Substitutions in a minibinder against PqqD

The target was coenzyme PQQ synthesis protein D (PqqD) from Eubacteriales.

Target sequence: MIRKDLTIRYACGSYWIISTDVHLCTDASYHAPVMTNEAGYHIWNCLKKHFSIEETAETISGLYHISYENALQDTKEFILLLKQNGCMEEL

Starting binder: GKPFYDPNPGKLEAITIDGNKAVVIYDGEEINITVTQLSDNVYEVKDDDNTVTIKVEFIDDKPLFDSYDELIIFLVQVYLFLVQEKKKKLQ

Nothing was measured in a laboratory: every structure and effect below was predicted by computer.

1. Had E70H been made in the starting binder, the first template, binding would have been expected to stay about the same. Histidine lay against target T20 just as glutamate had, suggesting that this helix position did not need a negative charge. The template was kept.

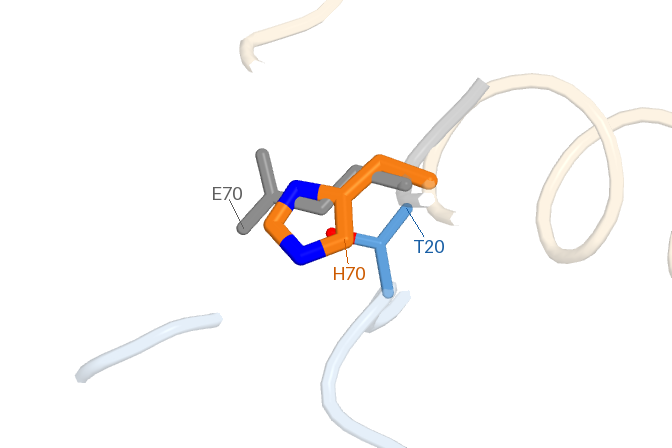
E70H beside target T20, with the old side chain gray, the new one orange and the target blue. These views use one predicted model apiece and draw its polar contacts as dashes; the text follows the consensus of the predictions, so the two can differ.

2. With I59V, the binder was predicted to hold the target about as firmly. The loop isoleucine had touched target I8, R9, Y10, Y15 and Y41, whereas valine, one carbon smaller, reached only Y41. The wider contact seemed dispensable, although the template retained I59.

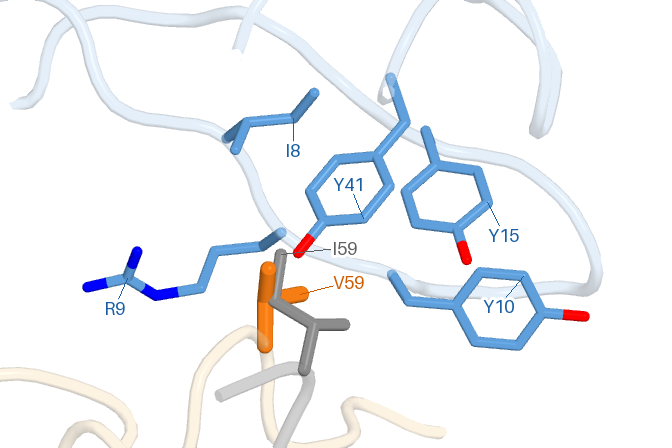
I59V with target I8, R9, Y10, Y15 and Y41.

3. Versus the template, the I73V mutant was expected to bind equally well, and it was not adopted. Both branched side chains rested on target T20 from the binder's helix, so the extra carbon of isoleucine apparently added little.

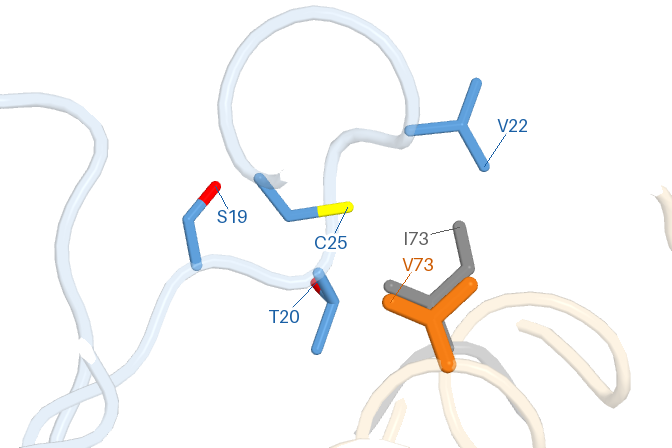
I73V with target S19, T20, V22 and C25.

4. Making L12F and I54N together was predicted to leave binding essentially unchanged. In the binder's loop, F12 reached target P33, where leucine had only grazed C25 and T26. On the binder's fifth strand, N54 lost target C12, and the neighbouring backbone hydrogen bonds rearranged. Gains may have offset losses; neither substitution was kept.

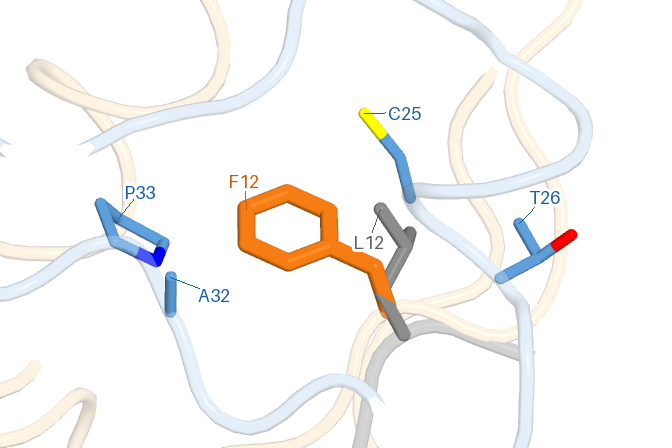
L12F with target C25, T26, A32 and P33.

5. With E70R and I73E, the modelled binder held the target less firmly, and the pair was discarded. Binder R70 hydrogen-bonded to the backbone of target T20 and touched V22, while position 73 shifted from T20 to V22. Setting a carboxylate against that nonpolar valine may have been costly, but neither substitution was tested alone.

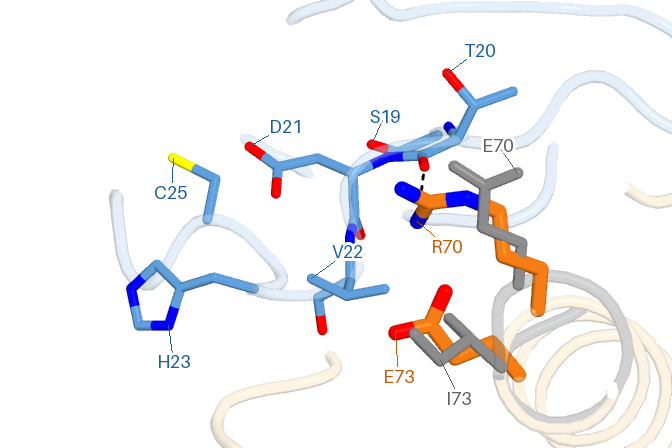
E70R and I73E with target S19 to H23 and C25.

6. Compared with the template, the mutant carrying F4I and V56F was predicted to bind about as well. Binder F4 had covered target M35, T36 and N37, but isoleucine merely skimmed the surface. On the fifth strand, the larger F56 gained target R9 and A11, perhaps in compensation. The template stood.

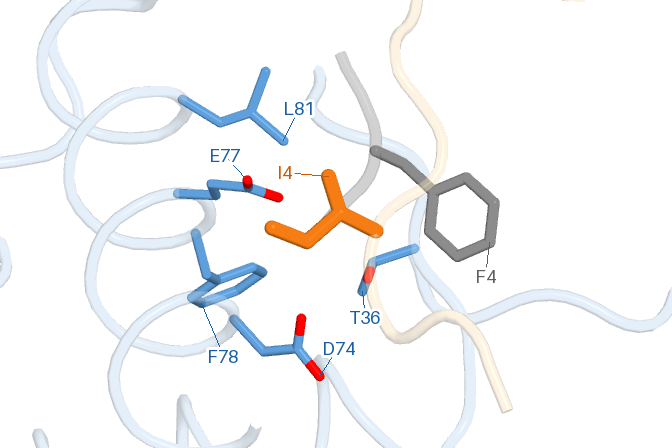
F4I with target T36, F78 and L81, the old binder laid onto the new pose.

7. Had F81Y been introduced, little change in binding would have been expected. Either ring, projecting from the binder's helix, met target W16, P33 and M35, so this nonpolar patch seemed to tolerate an added hydroxyl. The template kept phenylalanine.

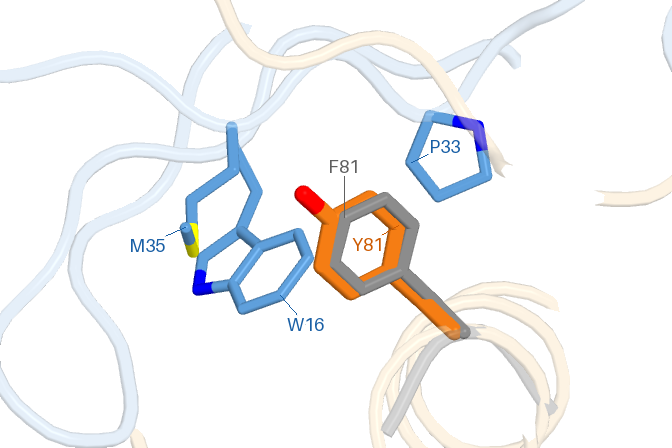
F81Y with target W16, P33 and M35.

8. With E70N, the binder was computed to hold the target just as firmly. Asparagine preserved the contact with target T20, although binder F65 lost its own. Three different polar residues had now served similarly at position 70, and glutamate remained.

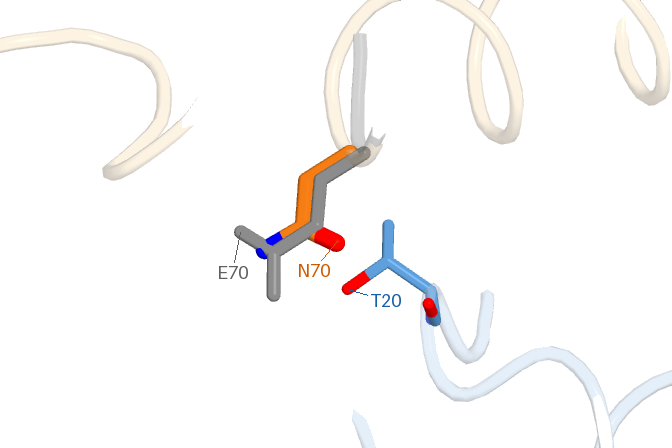
E70N beside target T20.

9. Against the template, F4M with E13V gave equivalent predicted binding and was not retained. Binder M4 packed only against target N37, but its backbone hydrogen-bonded to T36 and N37, possibly making up for the missing ring. Position 13, on the binder's first strand, scarcely reached target T26 before or after.

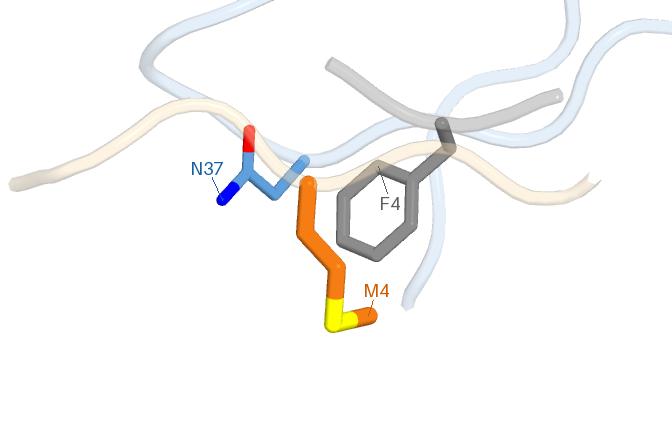
F4M beside target N37, the old binder laid onto the new pose.

10. Introducing L12I and A14E was predicted to make no appreciable difference to binding. Both positions stayed at the fringe of the interface, near target T26. The binder's N-terminal loop exchanged a few contacts, with no evident net benefit, and the template was unchanged.

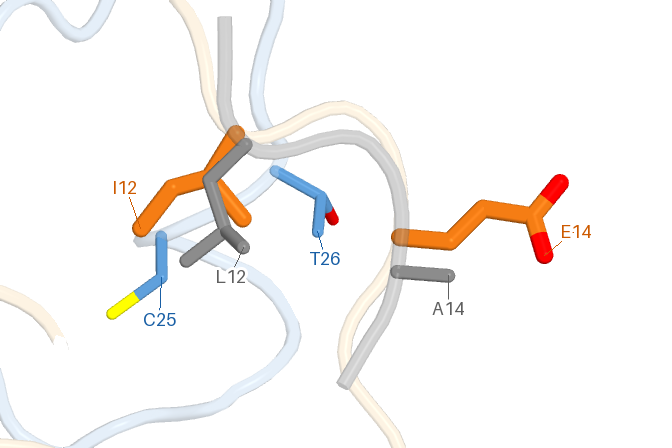
L12I and A14E with target C25 and T26.

11. With D6R, the binder was predicted to hold the target more firmly, and this mutant became the template. Aspartate had made no lasting contact. Arginine lay against target M35, replacing binder F4 there, and formed a backbone-to-backbone hydrogen bond with it. Its long aliphatic stem may have helped seat the N-terminal loop along this target strand; no salt bridge to R6 appeared.

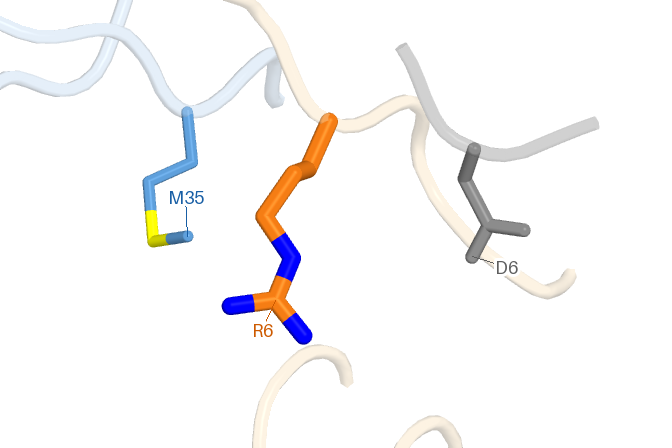
D6R beside target M35, the old binder laid onto the new pose.

12. Versus the new template, the mutant with Y5D and E13S was expected to bind worse and was dropped. Binder Y5 had contacted target V34, L81 and N85, hydrogen-bonding to the last. Aspartate hardly reached L81, and neighbouring binder F4 lost its backbone bonds to the target. Position 13 stayed peripheral, making a short, charged residue at a largely nonpolar site the likelier cause.

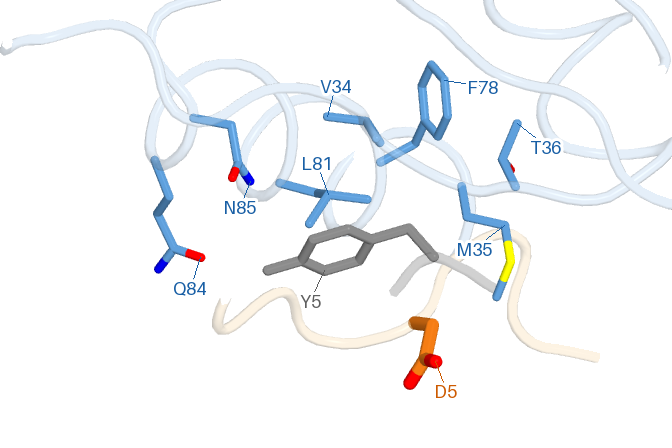
Y5D with target V34, F78, L81 and N85.

13. Made alone, L12I was predicted to compromise binding, so leucine stayed. In this template binder L12 rested on target T26, which isoleucine only brushed. Branching nearer the backbone may have spoiled that fit, whereas in mutant 10 there had been little contact to lose.

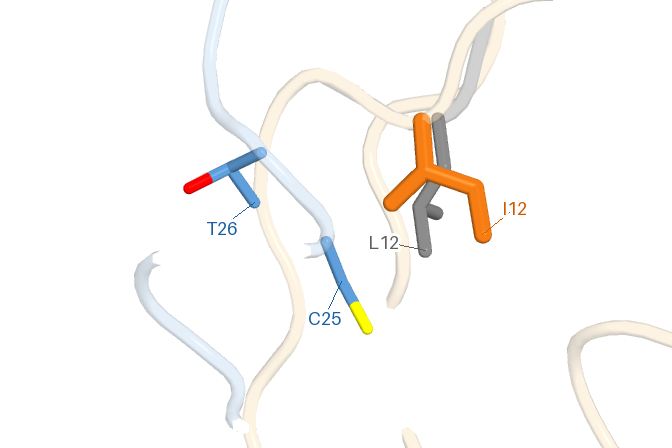
L12I with target C25 and T26.

14. With L12S, the modelled binder held the target far less firmly, and the template stood. Small, polar serine all but lost target T26, and binder residues 2 to 4 gave up contacts with target N37, I43 and T36. Leucine may therefore have helped to position the whole loop.

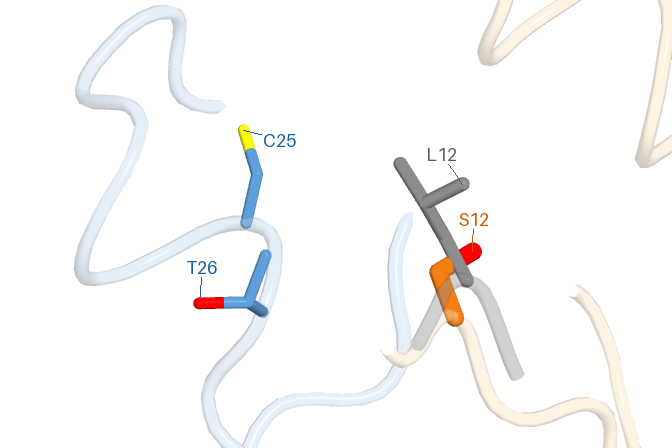
L12S with target C25 and T26.

15. Relative to the template, E57R with F74L was predicted to bind worse and was set aside. Binder R57 preserved both packing and backbone pairing with target Y10. In the helix, L74 kept target R9 and I18 but lost A11. The missing ring offered one explanation, although the charge reversal at 57 could not be excluded.

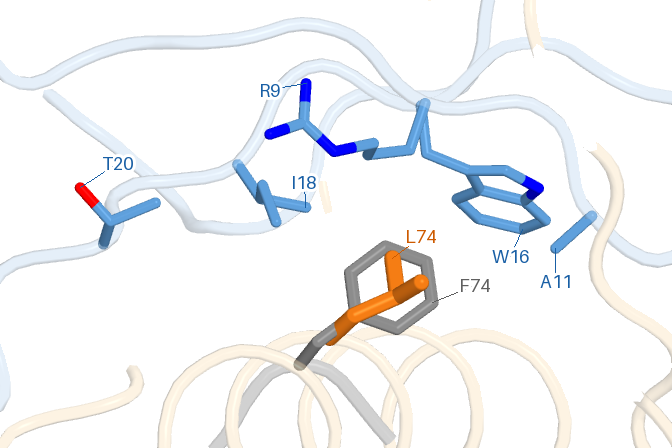
F74L with target R9, A11, W16, I18 and T20.

16. Making Y5M and L64P together was predicted to improve binding, and both entered the template. Binder M5 gave up tyrosine's hydrogen bond to target N85 but added F78 and L82 to its packing, suggesting that a flexible, nonpolar chain fitted this helical face. Binder P64 kept the backbone bond to target R9 and may have stiffened its loop. Their contributions were not separated.

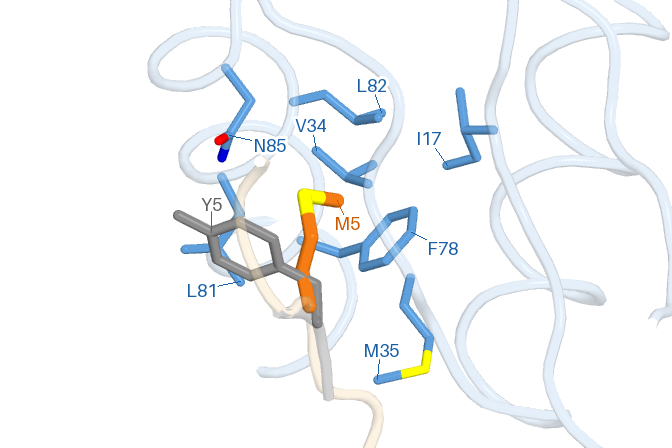
Y5M with target V34, F78, L81, L82 and N85.

17. With N8Q and F81Y, the binder was expected to hold the target far less firmly, and neither was kept. Loop residue Q8 retained asparagine's contacts with target A32 and P33. Binder Y81 lost target P33, and binder K2 lost its salt bridge to target D74. These changes did not clearly explain so large a drop, particularly as F81Y had been tolerated on the first template.

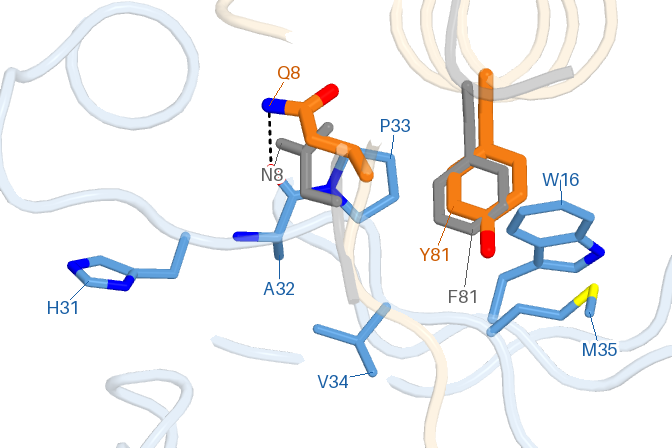
N8Q and F81Y with target W16 and H31 to M35.

18. Versus the template, the mutant with P7A and L12K was predicted to bind far worse and was rejected. Binder K12 left target T26 for Y30 and the backbone of A32, while binder N8 lost its bond to A32 and its packing there and on P33. Lysine may have displaced N8. Position 7 made little contact either way, but removing proline could have loosened the loop.

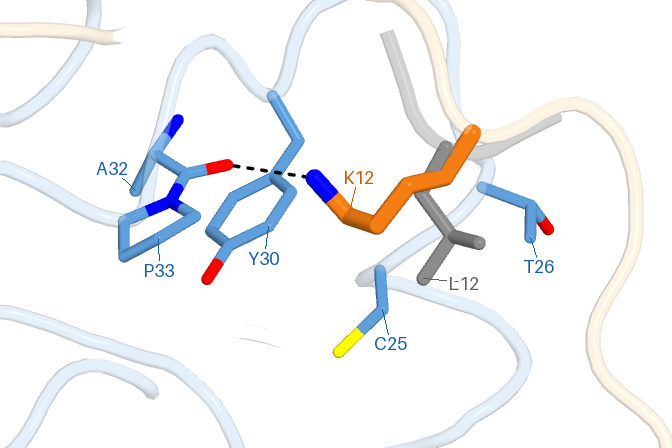
L12K with target C25, T26, Y30, A32 and P33.

The best design was mutant 16, which carried D6R, Y5M and L64P. It was predicted to bind far better than the starting binder, with a confidently modelled interface.

Final binder: GKPFMRPNPGKLEAITIDGNKAVVIYDGEEINITVTQLSDNVYEVKDDDNTVTIKVEFIDDKPPFDSYDELIIFLVQVYLFLVQEKKKKLQ

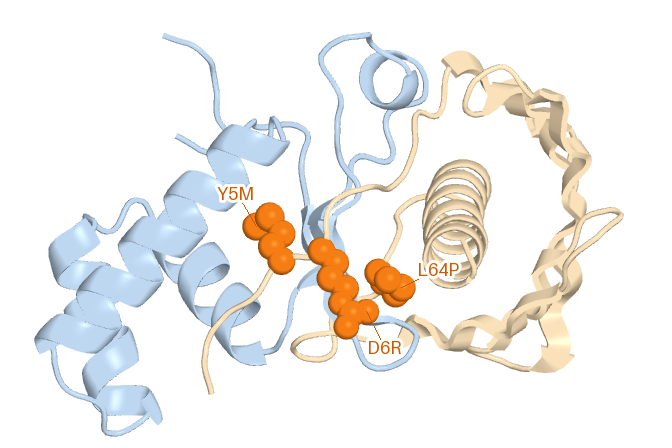
The final complex, with the target pale blue, the binder pale orange and the side chains changed by Y5M, D6R and L64P as orange spheres.

The predictions favored a binder whose N-terminal loop lay closely along target residues 32 to 37. That loop did best with arginine at 6, against target M35, and leucine at 12, against target C25 and T26. Flexible, nonpolar methionine at 5, facing target F78, L81 and L82, was favored in combination with proline at 64. Binder K2 supplied salt bridges and N8 hydrogen bonds.

Elsewhere, binder K55 and E57 paired through their backbones with target C12 and Y10, and hydrophobic F74, V78, F81 and L82 covered target W16. On the first template, binder position 70 accepted other polar residues, and 59 and 73 accepted valine. Once R6 was present, the predictions disfavored isoleucine and especially serine at 12. They also argued, though only from paired substitutions, against acidic residues at 5 or 73, E57R with F74L, N8Q with F81Y, and P7A with L12K.